Researcher: The target is a predicted metal-binding, possibly nucleic acid-binding protein from Methylacidiphilum, and the sequence may be one domain of it. The binder is a minibinder of 86 residues.
Target: MKILTSMLAEETLVIDNDISSSILDLKEPHLKESSSIRIHLTAYKDDQTVYVYGTLKTSILIQCGRCCNWFEYPIEVPHFKFQLTPPLPVEIDLTERIREDILLALPMIGFCGPNVANGCFGKDLFNEQNKEKSIHGEGIWKVLEKIKKR
Starting binder: GKKSEEEKEKEILKEIIIEKFEYLQNITLKSFIKTVKRRIKRVEREVEEGLLEEEIKEVYVEEGRKFKKNSKELDKAKKEILKILQ
Every effect discussed here rests on how a structure prediction model scores the interface, so structures and outcomes alike are computed, not measured.

Researcher: The first trial is a single substitution, S31→M, in the binder's helix 1. S31 sits against the target's M108 and hydrogen-bonds to that residue's backbone. Does S31→M improve the affinity of this binder for the target?

Modeller: Yes, predicted affinity improves, and plainly. M31 gives up the hydrogen bond but reaches more of the target: E28, H30 and L106 as well as M108. The likely reason is size and polarity, since a long nonpolar side chain can cover more of this surface than a small polar one. S31→M is carried forward, and the design that holds it is now the reference.

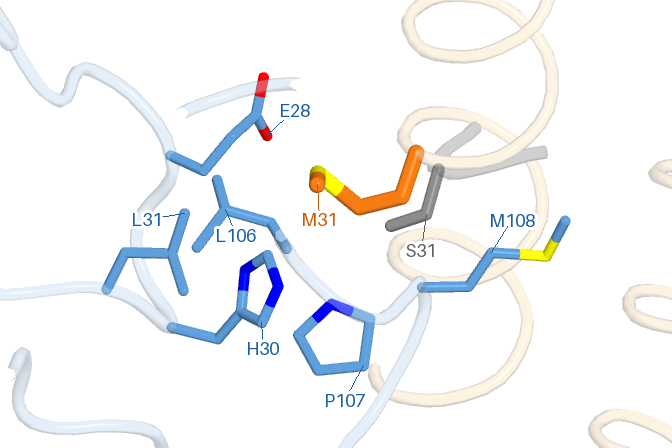
S31→M in close-up, with the old side chain in gray, the new one in orange and the target's E28, H30, L31, L106, P107 and M108 in blue. Each close-up shows one of several predicted models, with close polar atoms joined by dashes; the description keeps to bonds found in a majority of the models.

Researcher: The next trial makes four substitutions together: R38→W and R45→L in helix 1, E49→Q and E63→R in helix 2. R38 lies along the target's L103 and L104 but close to R99, which has the same charge. R45 pairs with the target's E100, though R97 is near. E63 rests on M108, and E49 has no steady contact. Is this variant a gain or a loss for binding?

Modeller: Seemingly a loss, and a large one, in the prediction. The model doesn't place this variant on the target with any confidence, so there are no new contacts to read. Losing the R45 charge opposite E100 may contribute, but four changes arrive together and none can be singled out. The reference stays as it was.

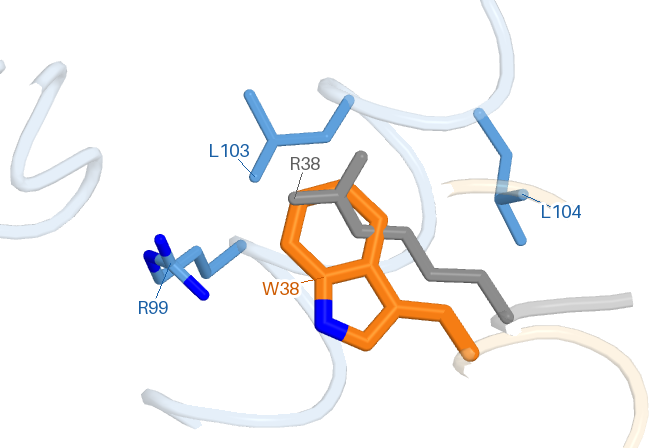
R38→W in close-up, with the target's R99, L103 and L104.

Researcher: Another group of four: I16→E and R38→L in helix 1, R65→E and I81→H in helix 2. In the reference, I16 touches the target's I140, R38 is still beside L103, L104 and the like-charged R99, R65 touches nothing steadily, and I81 sits on F121. Explain what this set does to the binding of the binder.

Modeller: It enhances predicted binding, again by a plain margin. E16 keeps I140 and adds S134. L38 keeps both leucines. E65 still has no steady contact. H81 leaves F121 for V116 and W141, and its side chain hydrogen-bonds to the backbone of R66. Nearby, K41 now pairs with E100. One plausible factor is that L38 no longer brings a positive charge close to R99, but the trial can't divide the credit. All four substitutions are carried forward, so the reference now holds M31, E16, L38, E65 and H81.

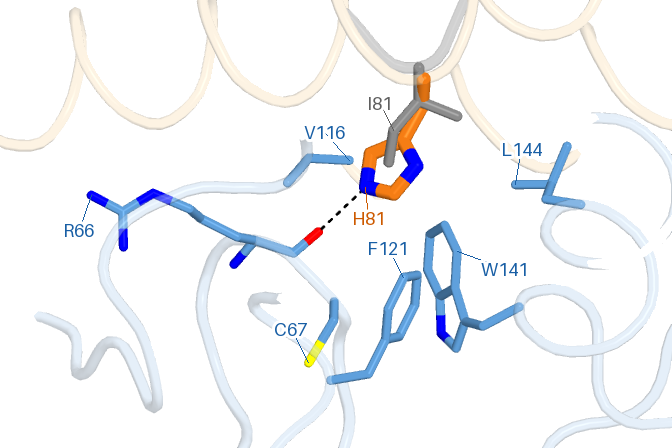
I81→H in close-up, with the target's R66, C67, V116, F121, W141 and L144.

Researcher: Now a single substitution near the start of helix 1, E9→L. E9 only grazes the target's H136. Does E9→L improve the affinity?

Modeller: No, predicted affinity is steady. L9 turns to the target's I147, a nonpolar match, yet the extra contact brings no predicted benefit. Perhaps it is too marginal a spot to matter. The reference keeps E9.

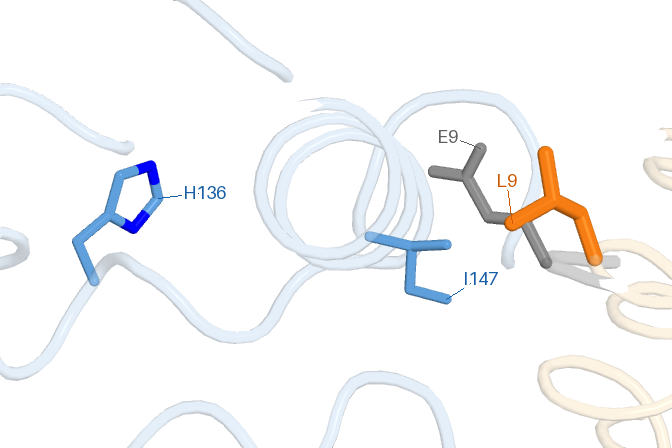
E9→L in close-up, with the target's H136 and I147.

Researcher: K20→Q is also in helix 1. K20 lies on the target's C68 and forms a salt bridge with E132. Is the Q variant a gain or a loss?

Modeller: Seemingly neither; the prediction calls it a wash. Q20 has no charge to offer E132, so the salt bridge goes, but it stays on C68 and adds H136. Those contacts may make up for the lost pairing. The reference keeps K20.

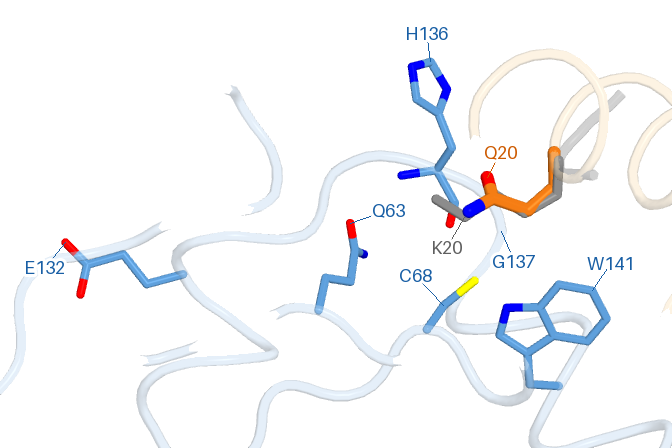
K20→Q in close-up, with the target's Q63, C68, E132, H136, G137 and W141.

Researcher: One helical turn on is L24, which rests on the target's G65. Explain what L24→N does to binding.

Modeller: It leaves predicted binding unchanged. The N24 side chain hydrogen-bonds to the backbone of G65, so a polar contact stands in for a nonpolar one at the same target residue. That exchange may be why little changes, even though the binder's Y23 loses its contacts with P29 and Q63. L24 stays in the reference.

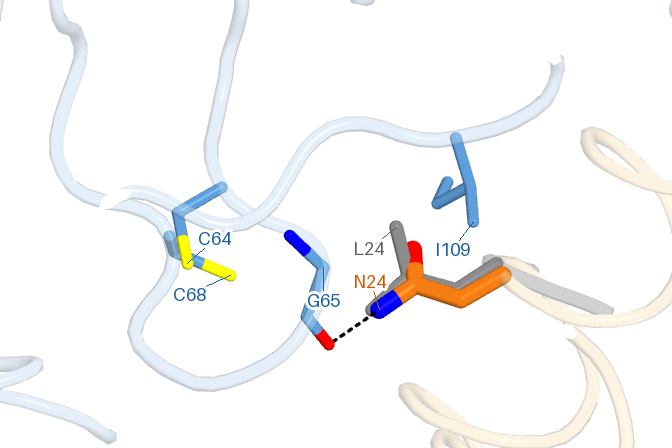
L24→N in close-up, with the target's C64, G65, C68 and I109.

Researcher: Four together again: E9→I and I17→N in helix 1, E63→T and E80→Y in helix 2. E9 grazes H136, I17 lies on the target's L144, E63 has a slight touch on M108, and E80 sits against V116. Does this set improve the affinity?

Modeller: No, predicted affinity drops, and by a large amount. The model finds no placement it trusts, so the new side chains have no readable contacts. I17→N puts a polar group where a nonpolar one faces L144, which makes it a reasonable suspect, but only a suspect in a set of four. The reference is unchanged.

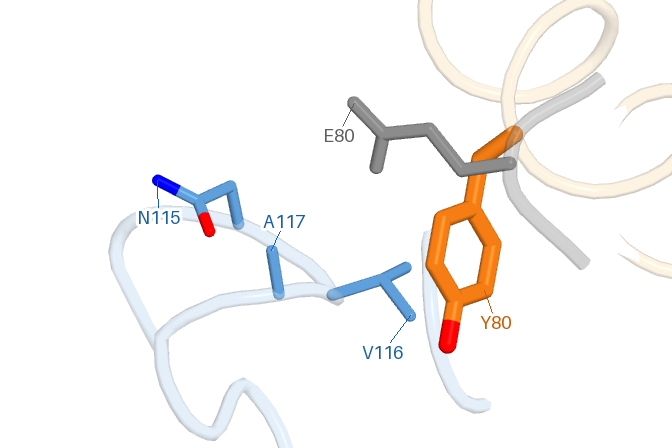
E80→Y in close-up, with the variant laid onto the earlier design's pose and the target's N115, V116 and A117 drawn.

Researcher: I40→L, in helix 1, swaps one nonpolar side chain for another of the same size. I40 has no steady contact with the target. Gain or loss?

Modeller: Seemingly neither, as far as the prediction goes. L40 makes no steady contact either, and the only difference listed at the interface is that the binder's H81 now also touches the target's L144. A like-for-like swap away from the target would be expected to do little. I40 stays.

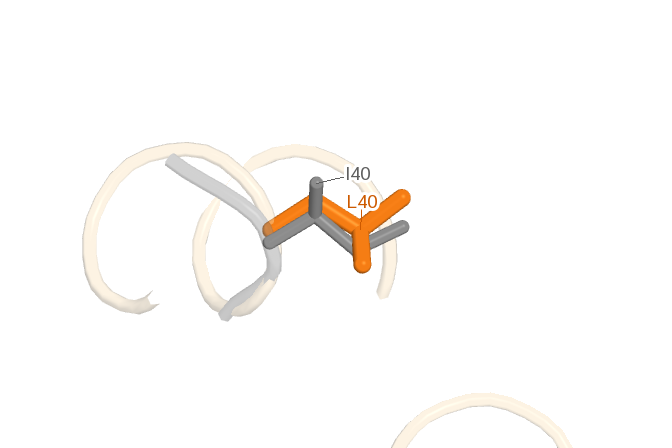
I40→L in close-up, where no target residue is close enough to be drawn.

Researcher: The next trial has Y23→E, L38→I and K41→E in helix 1, with V61→S in helix 2. Y23 sits on the target's P29 and hydrogen-bonds to Q63. L38 covers L103 and L104. K41 forms a salt bridge with E100. V61 touches nothing steadily. Explain what the set does to binding.

Modeller: It leaves predicted binding unchanged. E23 and E41 have no steady contact, and S61 has none either, while I38 keeps both leucines and adds E100. For K41→E the chemistry is simple: a negative side chain can't pair with the negative E100. The binder's K20 picks up a hydrogen bond to Q63 and M31 reaches L31, which may offset the losses, though with four changes small effects could also cancel. None of them is carried forward.

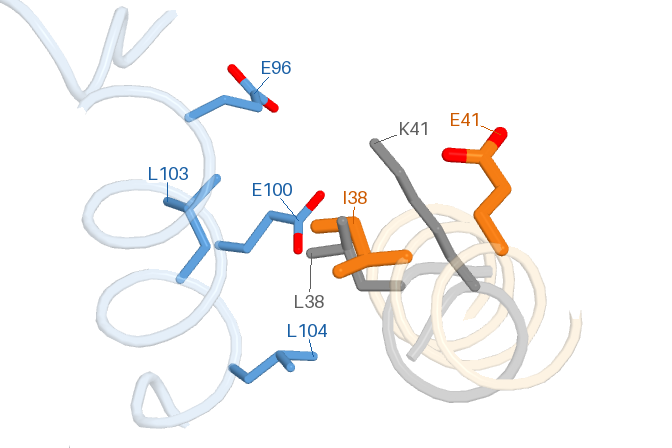
L38→I and K41→E in close-up, with the target's E96, E100, L103 and L104.

Researcher: In helix 2, N70 rests on the target's I109. The substitution is N70→L, alone. Does it improve the affinity?

Modeller: No, predicted affinity drops, plainly though not drastically. This happens even as L70 gains contact, touching M108 and F111 as well as I109. The contacts don't explain the loss; they show only that more nonpolar contact at this position isn't a benefit in itself. The reference keeps N70.

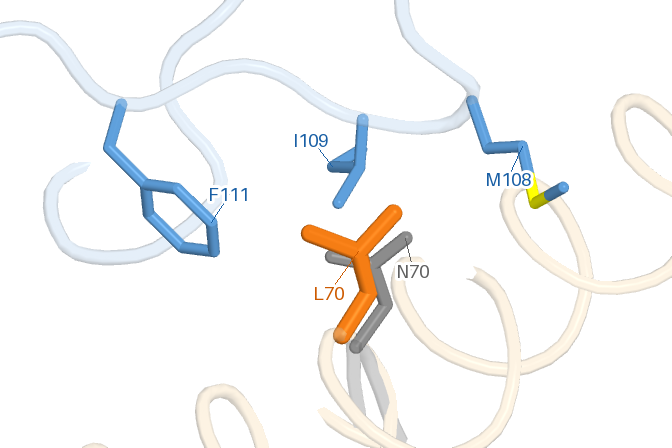
N70→L in close-up, with the target's M108, I109 and F111.

Researcher: E80→D shortens a helix 2 side chain but keeps its charge. E80 sits against the target's V116. Is D80 a gain or a loss?

Modeller: Seemingly neither; the two are predicted to be level. The shorter D80 leaves V116 and just reaches F121, and H81 also lets go of V116. Contact with V116 from these two residues therefore seems dispensable. E80 stays in the reference.

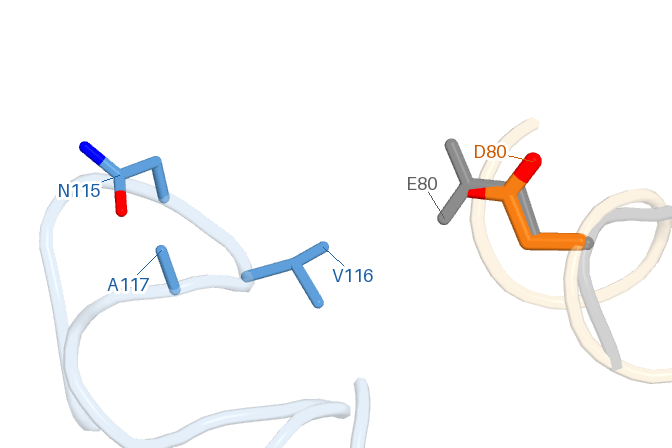
E80→D in close-up, with the target's N115, V116 and A117.

Researcher: Another set of four: K3→L, E16→L and K37→Q in helix 1, and K72→E in helix 2. Only E16 touches the target steadily, at S134 and I140. Explain the effect on binding.

Modeller: It leaves predicted binding unchanged. L16 keeps I140 and trades the polar S134 for the nonpolar F126, as its own polarity would suggest. The other three still have no steady contact. Elsewhere, M31 loses E28 and H81 loses W141, while L13 gains F126. Gains and losses may balance, but the set hides what each change does. The reference keeps all four original residues.

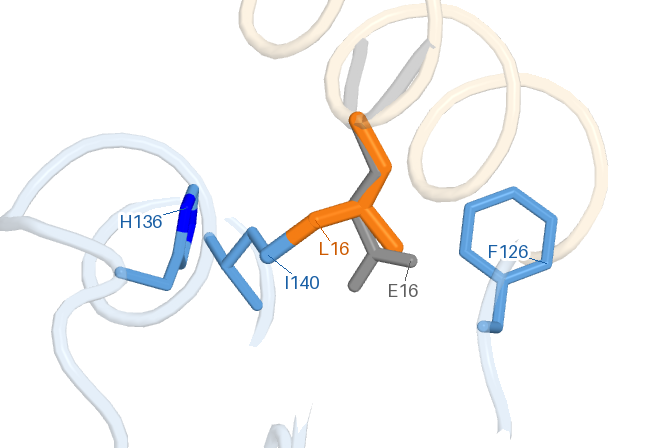
E16→L in close-up, with the old binder laid onto the new pose and the target's F126, H136 and I140 drawn.

Researcher: K69→A, in helix 2, removes a long charged side chain that has no steady contact with the target. Does affinity improve?

Modeller: No, predicted affinity drops, by a plain margin. A69 touches nothing on the target either. F21 loses the target's R66 and Y23 loses its hydrogen bond to Q63, but each of those losses also appears in a trial with a steady outcome. The contacts leave this result unexplained. K69 stays.

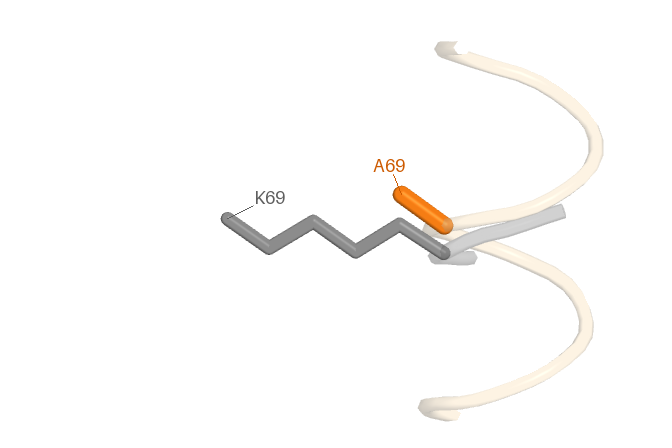
K69→A in close-up, where no target residue is close enough to be drawn.

Researcher: S4→T sits near the beginning of helix 1, with no steady target contact. Gain or loss?

Modeller: Seemingly neither; the prediction barely registers it. T4 has no steady contact, and nothing else at the interface shifts. Both side chains are small and polar, and both lie away from the target, so little effect is expected. S4 remains.

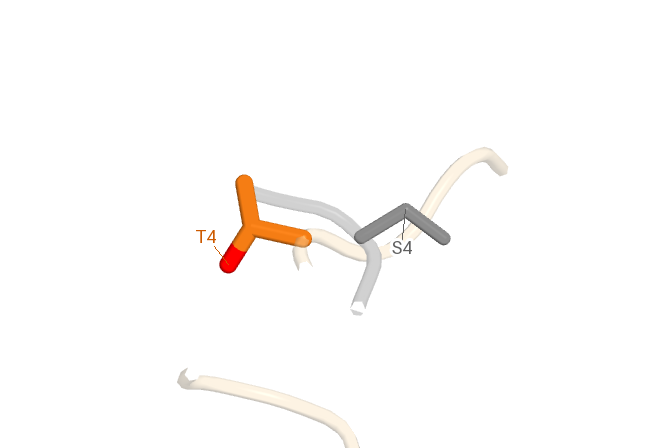
S4→T in close-up, where no target residue is close enough to be drawn.

Researcher: Back to position 31, with M31→T. M31 now touches the target's E28, H30 and M108. Explain what T31 does to binding.

Modeller: It impairs predicted binding, by a large margin. T31 keeps M108 but loses E28 and H30. Nearby, L38 gives up L103, although R42 gains a salt bridge with E100. The likely reason mirrors the first trial: a short, more polar side chain can't cover the surface that methionine does. M31 stays in the reference.

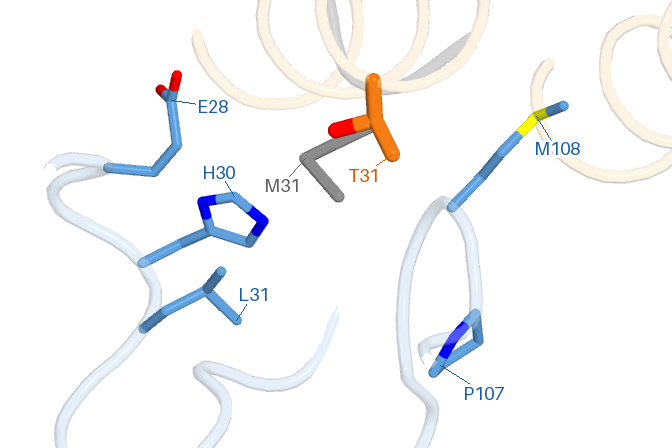
M31→T in close-up, with the target's E28, H30, L31, P107 and M108.

Researcher: N70 again, this time as N70→S, alone. N70 still rests on I109. Does affinity improve?

Modeller: No, predicted affinity is steady. S70 has only a light touch on M108 and I109. A smaller polar side chain seems to be tolerated here, where leucine is not. N70 stays.

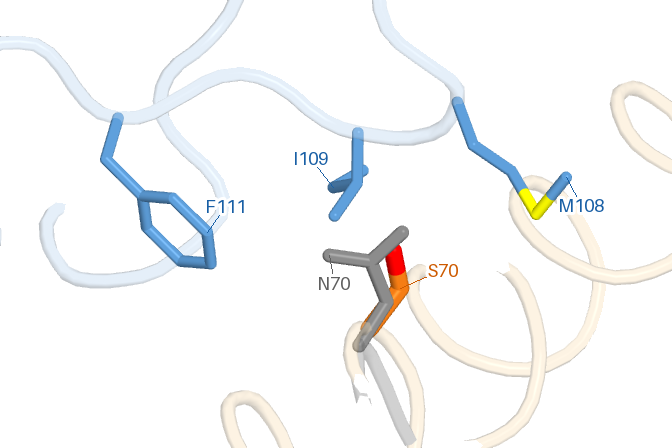
N70→S in close-up, with the target's M108, I109 and F111.

Researcher: The next set is E6→I and E16→L in helix 1, with F67→L and N70→M in helix 2. E6 grazes the target's R150, E16 touches S134 and I140, F67 lies on M108, and N70 on I109. Gain or loss?

Modeller: Seemingly a loss, and a large one, by the prediction. No dependable placement emerges, so the new contacts can't be read. F67→L removes an aromatic ring that faces M108, which may matter, but the set doesn't isolate it. The reference is unchanged.

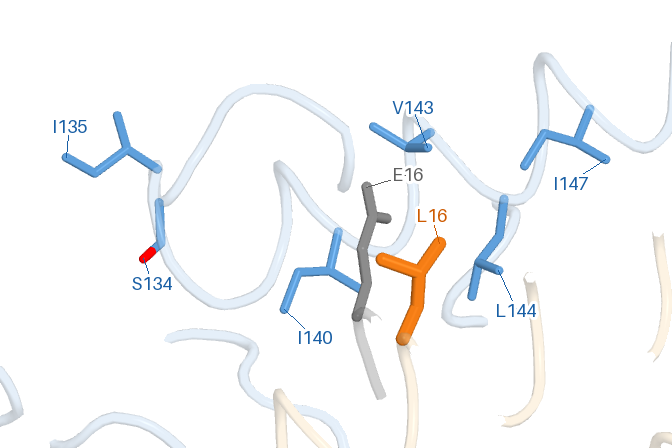
E16→L in close-up, with the target's S134, I135, I140, V143, L144 and I147.

Researcher: Which design stands as the best overall, and how does it differ from the start?

Modeller: The reference set in the third trial is never overtaken. It carries S31→M, I16→E, R38→L, R65→E and I81→H, and it is predicted to be far better than the starting binder.
Final binder: GKKSEEEKEKEILKEEIIEKFEYLQNITLKMFIKTVKLRIKRVEREVEEGLLEEEIKEVYVEEGEKFKKNSKELDKAKKEHLKILQ

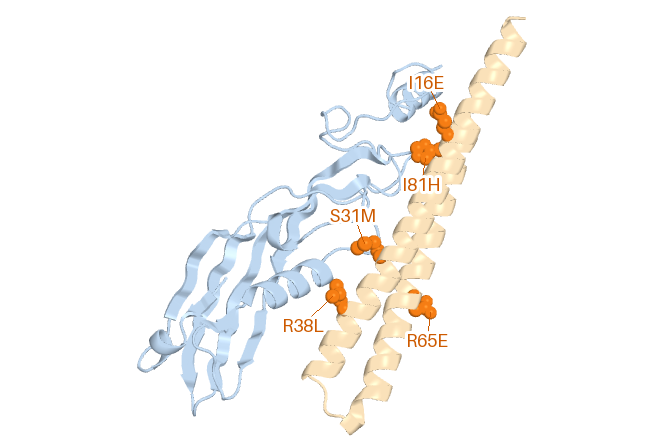
The whole final complex, with the target in pale blue, the binder in pale orange and the side chains that differ from the start as orange spheres.

Researcher: What does this target want from a binder?

Modeller: The clearest lesson is at position 31. Beside the target's E28, H30 and M108, the predictions favor a long nonpolar side chain: methionine does better than serine or threonine, each tested alone.

At 38, next to L103 and L104, a medium nonpolar residue looks suitable. Leucine arrives in a winning set and isoleucine in a level one, so the support is indirect. H81, with its reach to R66, V116 and W141, has the same caveat.

Around these, nonpolar residues line much of the interface: L13 and I17 near V143 and L144, I27 and F32 near H30 and M108, L74 near G65 and F111. Most are untested alone, and L24→N shows that a polar replacement can be tolerated. Basic residues suit the acidic patch, with K34 facing E28, R42 facing D101 and R45 facing E100. No single pairing is shown to be essential, and the set that loses K41's is level.

Position 70 favors a small polar residue, asparagine or serine, over leucine. K69 is best left alone, for reasons the contacts don't reveal. Positions 4, 9, 20, 40 and 80 each accept the one single substitution tried there.

As for what to avoid, the predictions speak against shortening M31 and against adding nonpolar bulk at 70 just to gain contact. They also advise caution with sets that disturb I17, R45 or F67, since each appears in a set that fails badly, though none is proven to be the cause.